Designing a minibinder against a Bauldia litoralis receiver domain protein

Our target is a response regulator receiver domain-containing protein from Bauldia litoralis, and the sequence we use may be just one domain of it.

Here is the target: MKRTAGGPLSGLSVLIVEDEFLIAVEAQRIIEEAGAASAWPVNSVDAARKHLANQSVDVVILDMRLGDGDSGGLMAELLACGTPFVIASGLAMTHSHAAVVVMKPYRDIDLVDAILATMASSRNS

And here is our starting binder, 80 residues long: PREELRRAMMRLATPEQRKLVDPMVKFVERKLSPKGQRALIKLIEKYKSLDEVIELLSKGNKMEPDEFAALVEKKLREAQ

Predicted structure:
């Protein structure tokens, strides 16, 4: 259960915003197996906002097809705060901010690569 | 109840589903008290596939913890 250093996502805290249970569970597994320090699924925009108000996260996985319909608002908040994020979408979508998108259903490597891509775009060393 | 939950779910999992069991157990631990977890274990013992557990947890994912605990108890009573 506890992850050790050495995976591609080692040390990262990841918030997963996804209202479909199995998709959220798969994302959590993928991210934890990739070495993340934490992977925390929430099922709504409201739950995501509450988590972000209380905890620092390194990256957000945002499903654009949430039941409460306010994913666009959360995306705008993440952009304003400079928090890296990946959009999980069932359709190829272009956003005005050139957001990193992973197409559902995604493979393990697709999600990990998307996280790494958005982290690289937000932080250069 | 963690190890008992894992065993109950593993009994039902296909080889391809086994990877889901640990994150499903973590979900249950976040959502239910130890008492609710024991009720869930008893309910799962009556199931024939992990798909039934996935369906139940999918419903619980959209509920407050006390609502989900009540659903589990109700389904356990119905299964007796």
């Amino acid at each position: 259960m506890k992850r050790t250093a050495g995976g591609p996502l080692s040390g990262l805290s990841v918030l997963i915003v996804e209202d479909e249970f199995l998709i959220a569970v798969e994302a959590q597994r993928i991210i934890e197996e990739a070495g993340a320090a934490s992977a925390w699924p929430v099922n709504s925009v409201d739950a995501a906002r509450k988590h972000l108000a209380n905890q620092s996260v390194d990256v957000v996985i945002l499903d654009m097809r949430l039941g409460d319909g306010d994913s666009g608002g959360l995306m705008a908040e993440l952009l304003a705060c400079g928090t890296p994020f990946v959009i999980a979408s069932g359709l190829a979508m272009t956003h005005s901010h050139a957001a990193v998108v992973v197409m559902k259903p995604y493979r393990d490597i697709d999600l990990v690569d998307a996280i790494l891509a958005t982290m690289a775009s937000s932080r250069n060393s | 109840p963690r190890e008992e939950l894992r065993r109950a779910m593993m009994r039902l999992a296909t080889p391809e589903q086994r990877k889901l069991v640990d994150p499903m157990v973590k979900f249950v631990e976040r959502k239910l008290s130890p008492k609710g977890q024991r009720a869930l274990i008893k309910l799962i013992e009556k199931y024939k596939s992990l798909d039934e557990v996935i369906e139940l947890l999918s419903k619980g994912n959209k509920m407050e913890p006390d609502e989900f605990a009540a659903l589990v108890e109700k389904k356990l009573r119905e299964a007796q």

The site centres on a helical stretch of the target, with hydrophobic Phe21, Leu22 and Val25 followed by charged Glu26, Arg29 and Glu32. Alongside lie its strand residues Trp40 and Pro41 and loop residues Asp19 and Asn43. The binder meets this surface with its second and fourth helices. All the structures and binding effects are computed rather than measured, so they may be mistaken.

We compare each mutant with the incumbent, the best design so far. We begin with Pro23Lys, in the binder's second helix, where proline rests against the target's Val25. Judged against the incumbent, the swap confers greatly diminished predicted binding. The mutant cannot be placed reliably on the target, so I can only suggest that a long, charged side chain suits this hydrophobic spot poorly. Proline stays.

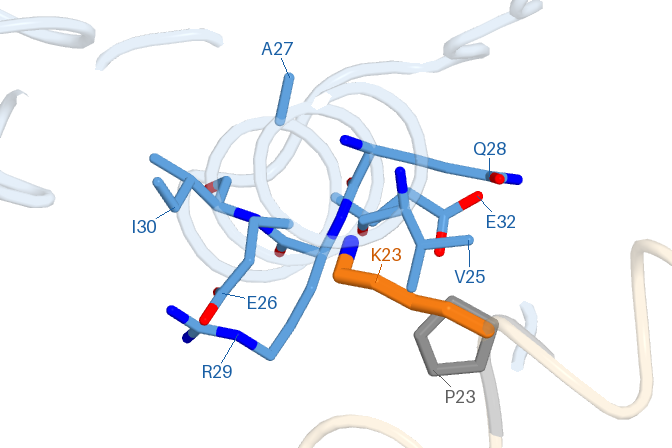
Pro23Lys is laid onto the earlier pose near the target's Val25, Gln28 and Arg29, with the old side chain gray, the new one orange and target residues blue. These views use one predicted model apiece and draw its polar contacts as dashes; the discussion ignores those that don't recur across predictions.

Next door is Asp22Gly, at an aspartate with no lasting target contact. Following this swap, the complex is predicted to be more stable. Glycine makes no steady contact either, but the binder's Pro23 now reaches the target's Gln28, perhaps through a small adjustment of the helix. We carry Gly22 forward.

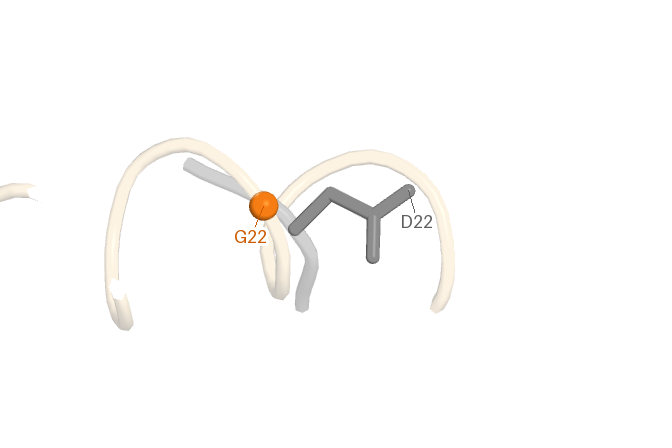
Asp22Gly, with no target residue close enough to draw.

Now we pair Asn61Trp with Ala69Ser. In the fourth helix, Asn61 touches the target's Phe21, hydrogen-bonds to the backbone of Asp19, and bonds through its own backbone to Asn43. The binder's Ala69, in the fifth helix, has no steady partner. Carrying both swaps, the binder is expected to bind far better than the incumbent.

Tryptophan keeps those interactions, adds a hydrogen bond to the target's Glu18 backbone, and spreads over its Asp19, Glu20, Ala24, Pro41, Val42 and Asn43. The binder's Arg30 trades packing against the target's Pro41 for a hydrogen bond to its backbone, while Ser69 stays out of contact. The large ring probably fills space that asparagine left empty, though this mutant doesn't separate the swaps. Both go forward.

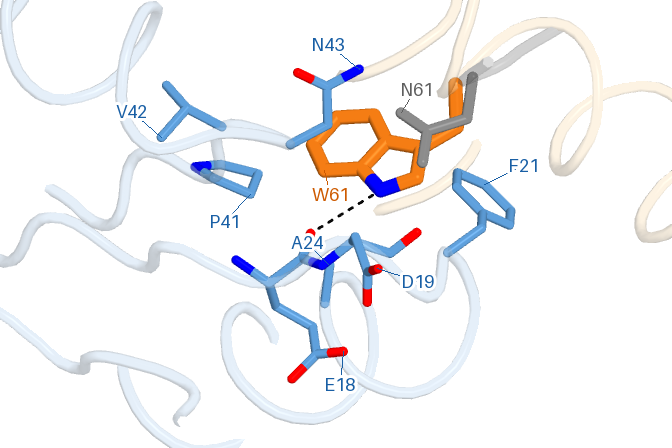
Asn61Trp among the target's Glu18, Asp19, Phe21, Pro41 and Asn43.

Back in the second helix, take Lys19Tyr with Arg30Glu. Lys19 lies against the target's Arg29 despite their like charges, and Arg30 leans on the target's Trp40 while bonding to Pro41. With these swaps, modelled binding weakens sharply. Tyrosine only grazes the target's Glu26, glutamate finds no steady partner, and the binder's Leu20 shifts from the target's Glu26 to Leu22. The lost contacts may outweigh any relief of repulsion. We keep neither.

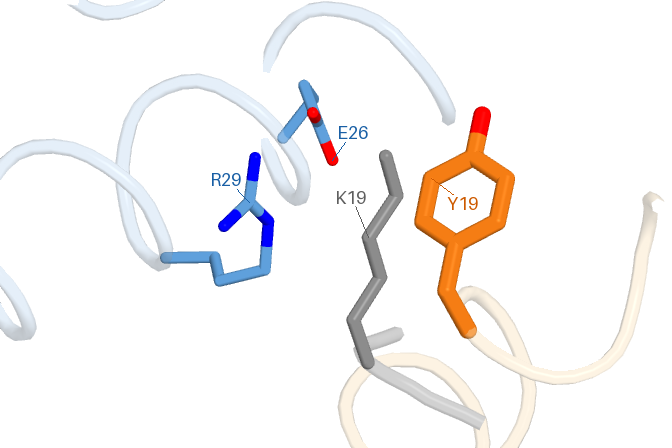
Lys19Tyr beside the target's Glu26 and Arg29.

What about Leu20Phe? This second-helix leucine touches the target's Glu26. Predicted affinity following the swap turns out lower. The ring reaches the target's Leu22 and Val25 as well as Glu26, but the binder's Trp61 loses touch with the target's Glu20. Extra bulk here may disturb the fit elsewhere, and leucine stays.

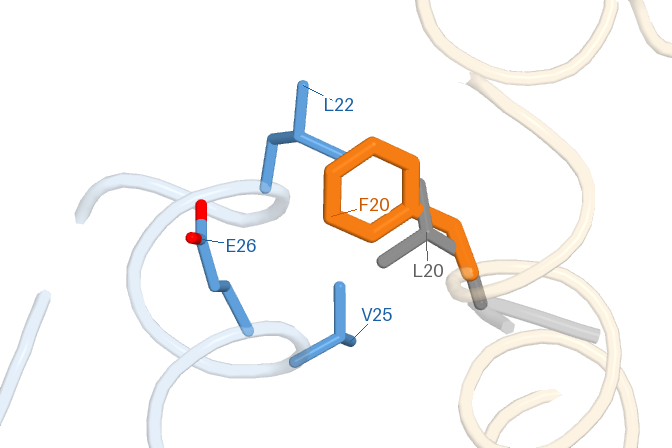
Leu20Phe with the target's Leu22, Val25 and Glu26.

Arg30Val replaces the arginine that meets the target's Trp40 and Pro41. When it comes to this swap, computed binding gets worse. Valine holds neither contact, presumably because it is too short and its side chain cannot donate a hydrogen bond. The incumbent stands.

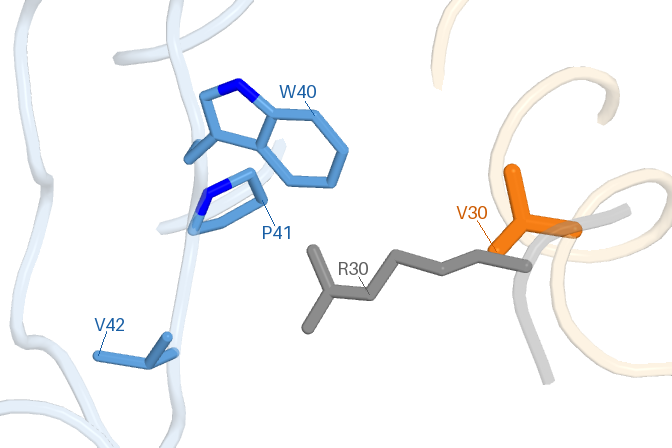
Arg30Val opposite the target's Trp40, Pro41 and Val42.

Our next mutant combines Lys19Arg, beside the target's Arg29, with Lys62Tyr, at a fourth-helix lysine that brushes the target's Asp19 and Asn43. Judged against the incumbent, the pair confers diminished predicted binding. The arginine, still against Arg29, gains a salt bridge to the target's Glu26, and tyrosine hydrogen-bonds to the Asp19 backbone. But the binder's Trp61 loses its bond to the target's Glu18 and its packing against Asp19 and Glu20. That may cost more than the new bonds repay, and we drop both.

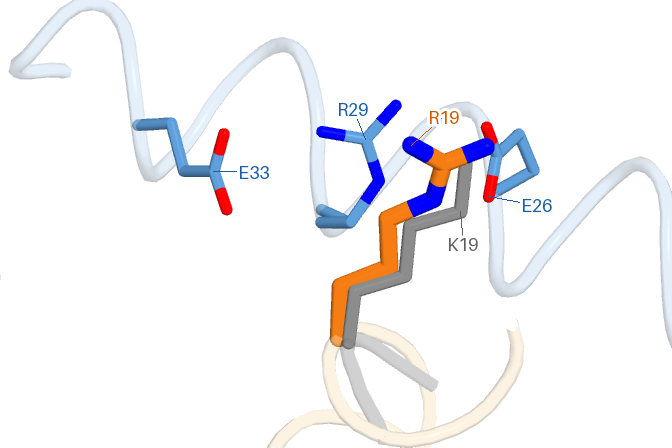
Lys19Arg near the target's Glu26, Arg29 and Glu33.

Glu45Lys and Glu73Asp change the third and fifth helices, where neither glutamate has a steady target contact. Following these swaps, the modelled complex is about equally stable. The replacements don't engage the target either, which likely explains it. Neither is kept.

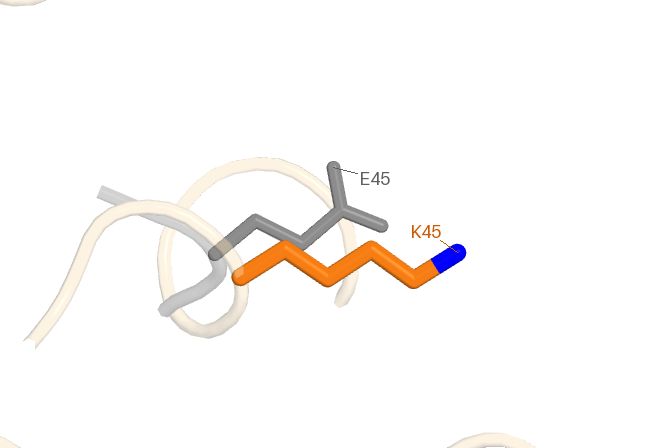
Glu45Lys, with no target residue within drawing distance.

With Arg30Ile we return to the arginine facing the target's Trp40 and Pro41. Carrying isoleucine, the binder is predicted to bind far worse than the incumbent. Isoleucine touches both, but the hydrogen bond is gone. The binder's Pro23 also loses the target's Val25, although its Lys62 gains a salt bridge to the target's Glu20. Hydrophobic contact alone seems unable to replace arginine's reach and hydrogen bonding, so arginine remains.

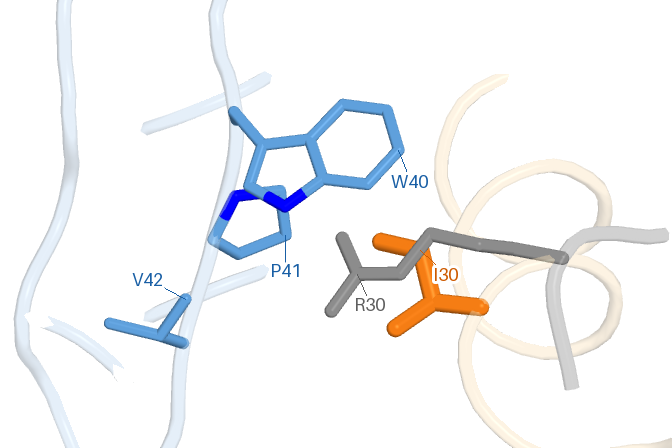
Arg30Ile beside the target's Trp40, Pro41 and Val42.

Here is Glu45Lys alone, at that third-helix position off the interface. With this swap, predicted binding holds roughly steady. Lysine again finds no partner, suggesting that charge here matters little. We keep the incumbent.

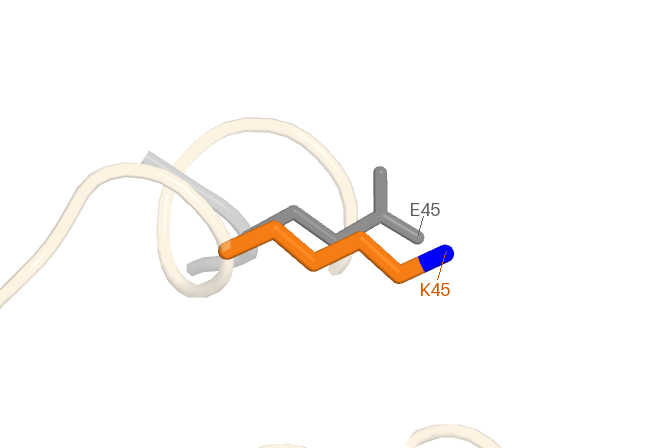
Glu45Lys, with no target residue near enough to show.

Next come Met63Leu, in a binder loop, and Lys74Glu, in the fifth helix. Neither original residue consistently touches the target. Computed affinity turns out essentially unchanged, probably because the new side chains are just as uninvolved. We leave both behind.

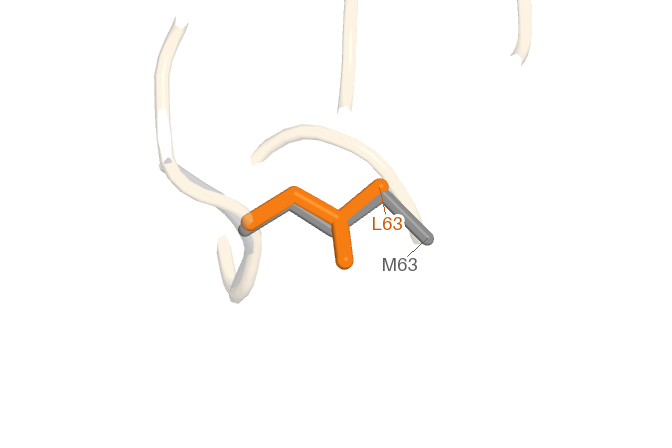
Met63Leu, with the target too distant to draw.

We also try Lys74Glu with Asp66Glu, another fifth-helix position without a steady target partner. When it comes to this pair, predicted binding stays about where it was. Neither glutamate engages the target, so these positions appear tolerant. The incumbent is unchanged.

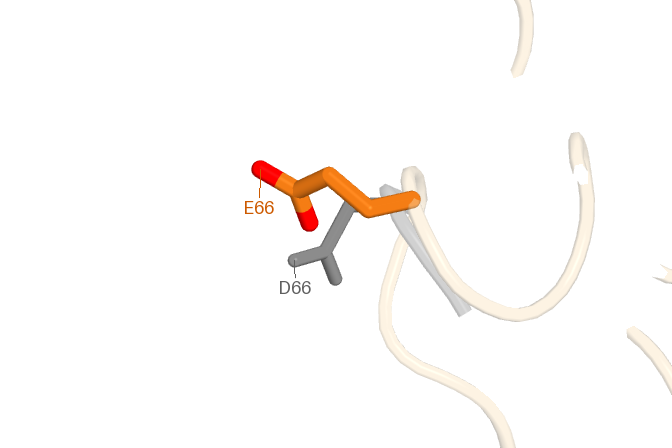
Asp66Glu, with no target residue close enough to appear.

Now consider Trp61Leu, where the binder's ring lies between the target's Phe21 and Pro41 and bonds to the backbone of Glu18 and Asp19. Judged against the incumbent, leucine confers greatly diminished predicted binding. It touches only the target's Phe21 and Asn43, the position's hydrogen bonds vanish, and the binder's Arg30 loses its bond to Pro41. Taken with the earlier asparagine, this suggests that the spot needs breadth and a hydrogen-bond donor together. Tryptophan stays.

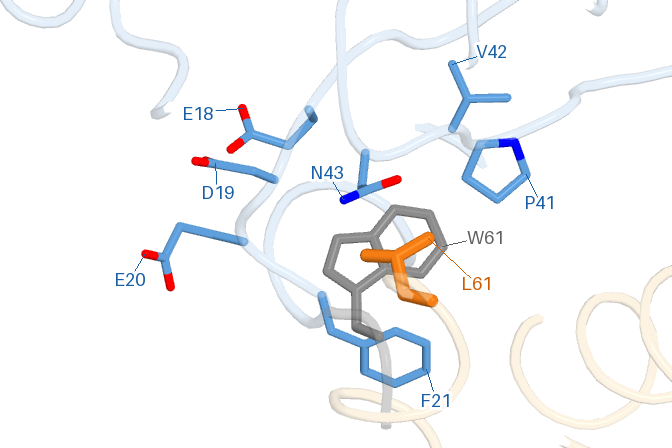
Trp61Leu among the target's Glu18, Asp19, Phe21, Pro41 and Asn43.

One turn back along the fourth helix, Leu57Lys replaces a leucine resting on the target's Phe21. Following this swap, the complex is predicted to be much less stable. Lysine still touches Phe21, so the contacts alone don't explain it. Burying a charge in hydrophobic surroundings is a plausible cost. We retain leucine.

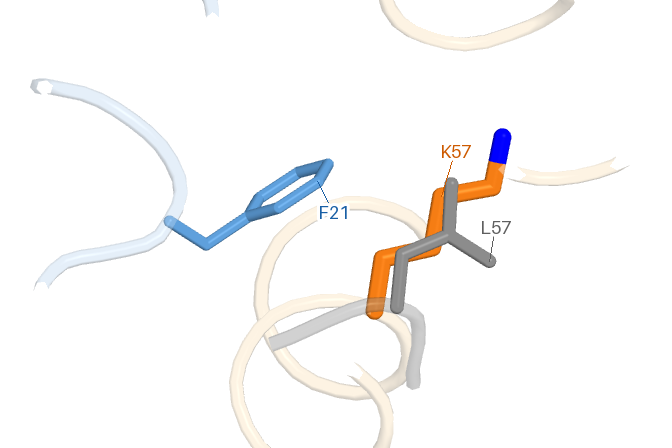
Leu57Lys against the target's Phe21.

Lys26Glu reverses a second-helix charge that forms a salt bridge with the target's Glu32. Carrying it, the binder is expected to bind much like the incumbent. The glutamate sits near Glu32's like charge but hydrogen-bonds to the target's Gln28, and the binder's Leu20 picks up the target's Val25. Gains and losses may cancel, and lysine stays.

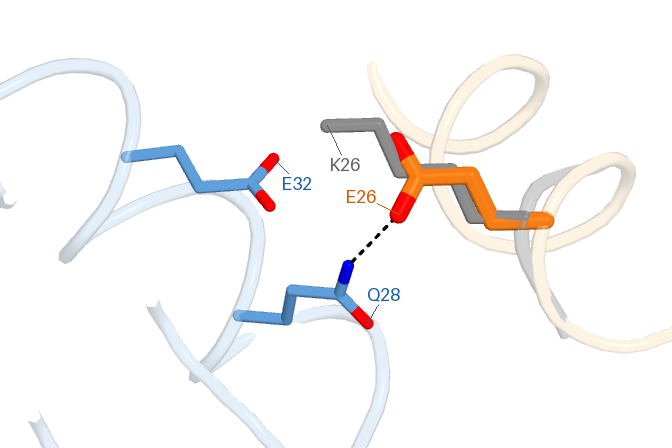
Lys26Glu with the target's Gln28 and Glu32.

Then we combine Arg30Val, facing the target's Trp40 and Pro41, with Leu57Val, on the target's Phe21. With these swaps, modelled binding weakens greatly. Val30 loses contact, while Val57 still meets Phe21. The binder's Leu20 lets go of the target's Glu26, and its Trp61 loses packing against the target's Asp19 and Glu20. Shortening both side chains may loosen the wider interface. Neither goes forward.

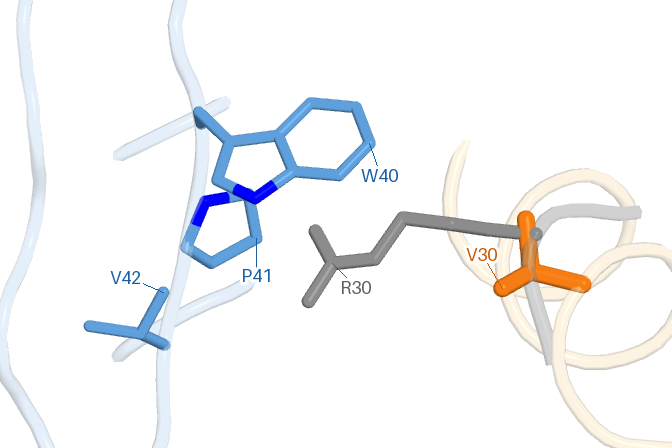
Arg30Val near the target's Trp40, Pro41 and Val42.

Our best design therefore carries Asp22Gly, Asn61Trp and Ala69Ser. It is predicted to bind far better than the start, with a confidently modelled interface.

Here is its sequence: PREELRRAMMRLATPEQRKLVGPMVKFVERKLSPKGQRALIKLIEKYKSLDEVIELLSKGWKMEPDEFSALVEKKLREAQ

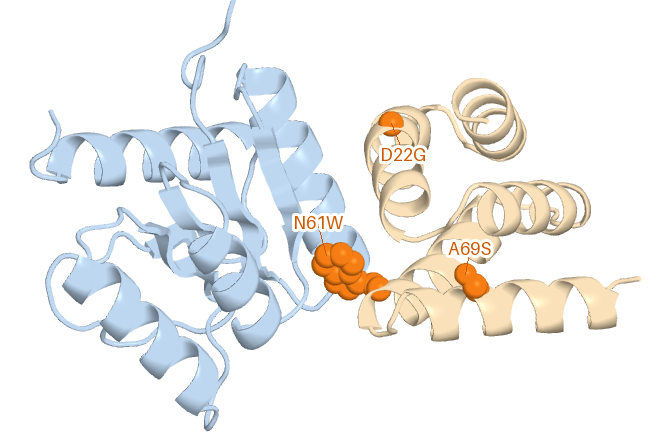
The whole final complex, with the target pale blue, the binder pale orange and side chains that differ from the start as orange spheres.

So what does this target want? The predictions favor tryptophan at binder position 61, a broad ring that also bonds to the target's backbone, and arginine at position 30, reaching the target's Trp40 and Pro41. They favor hydrophobic company for the target's Phe21, from the binder's Leu57 along with Met24 and Phe27, though those two were never varied. In the binder's second helix, they prefer leucine at 20, glycine at 22 and compact proline at 23, while position 26 accepts either charge.

They argue against lysine at 23 or 57, extra bulk at 20, and shorter side chains at 30 or 61. And they suggest caution about any new contact that comes at the expense of the binder's Trp61.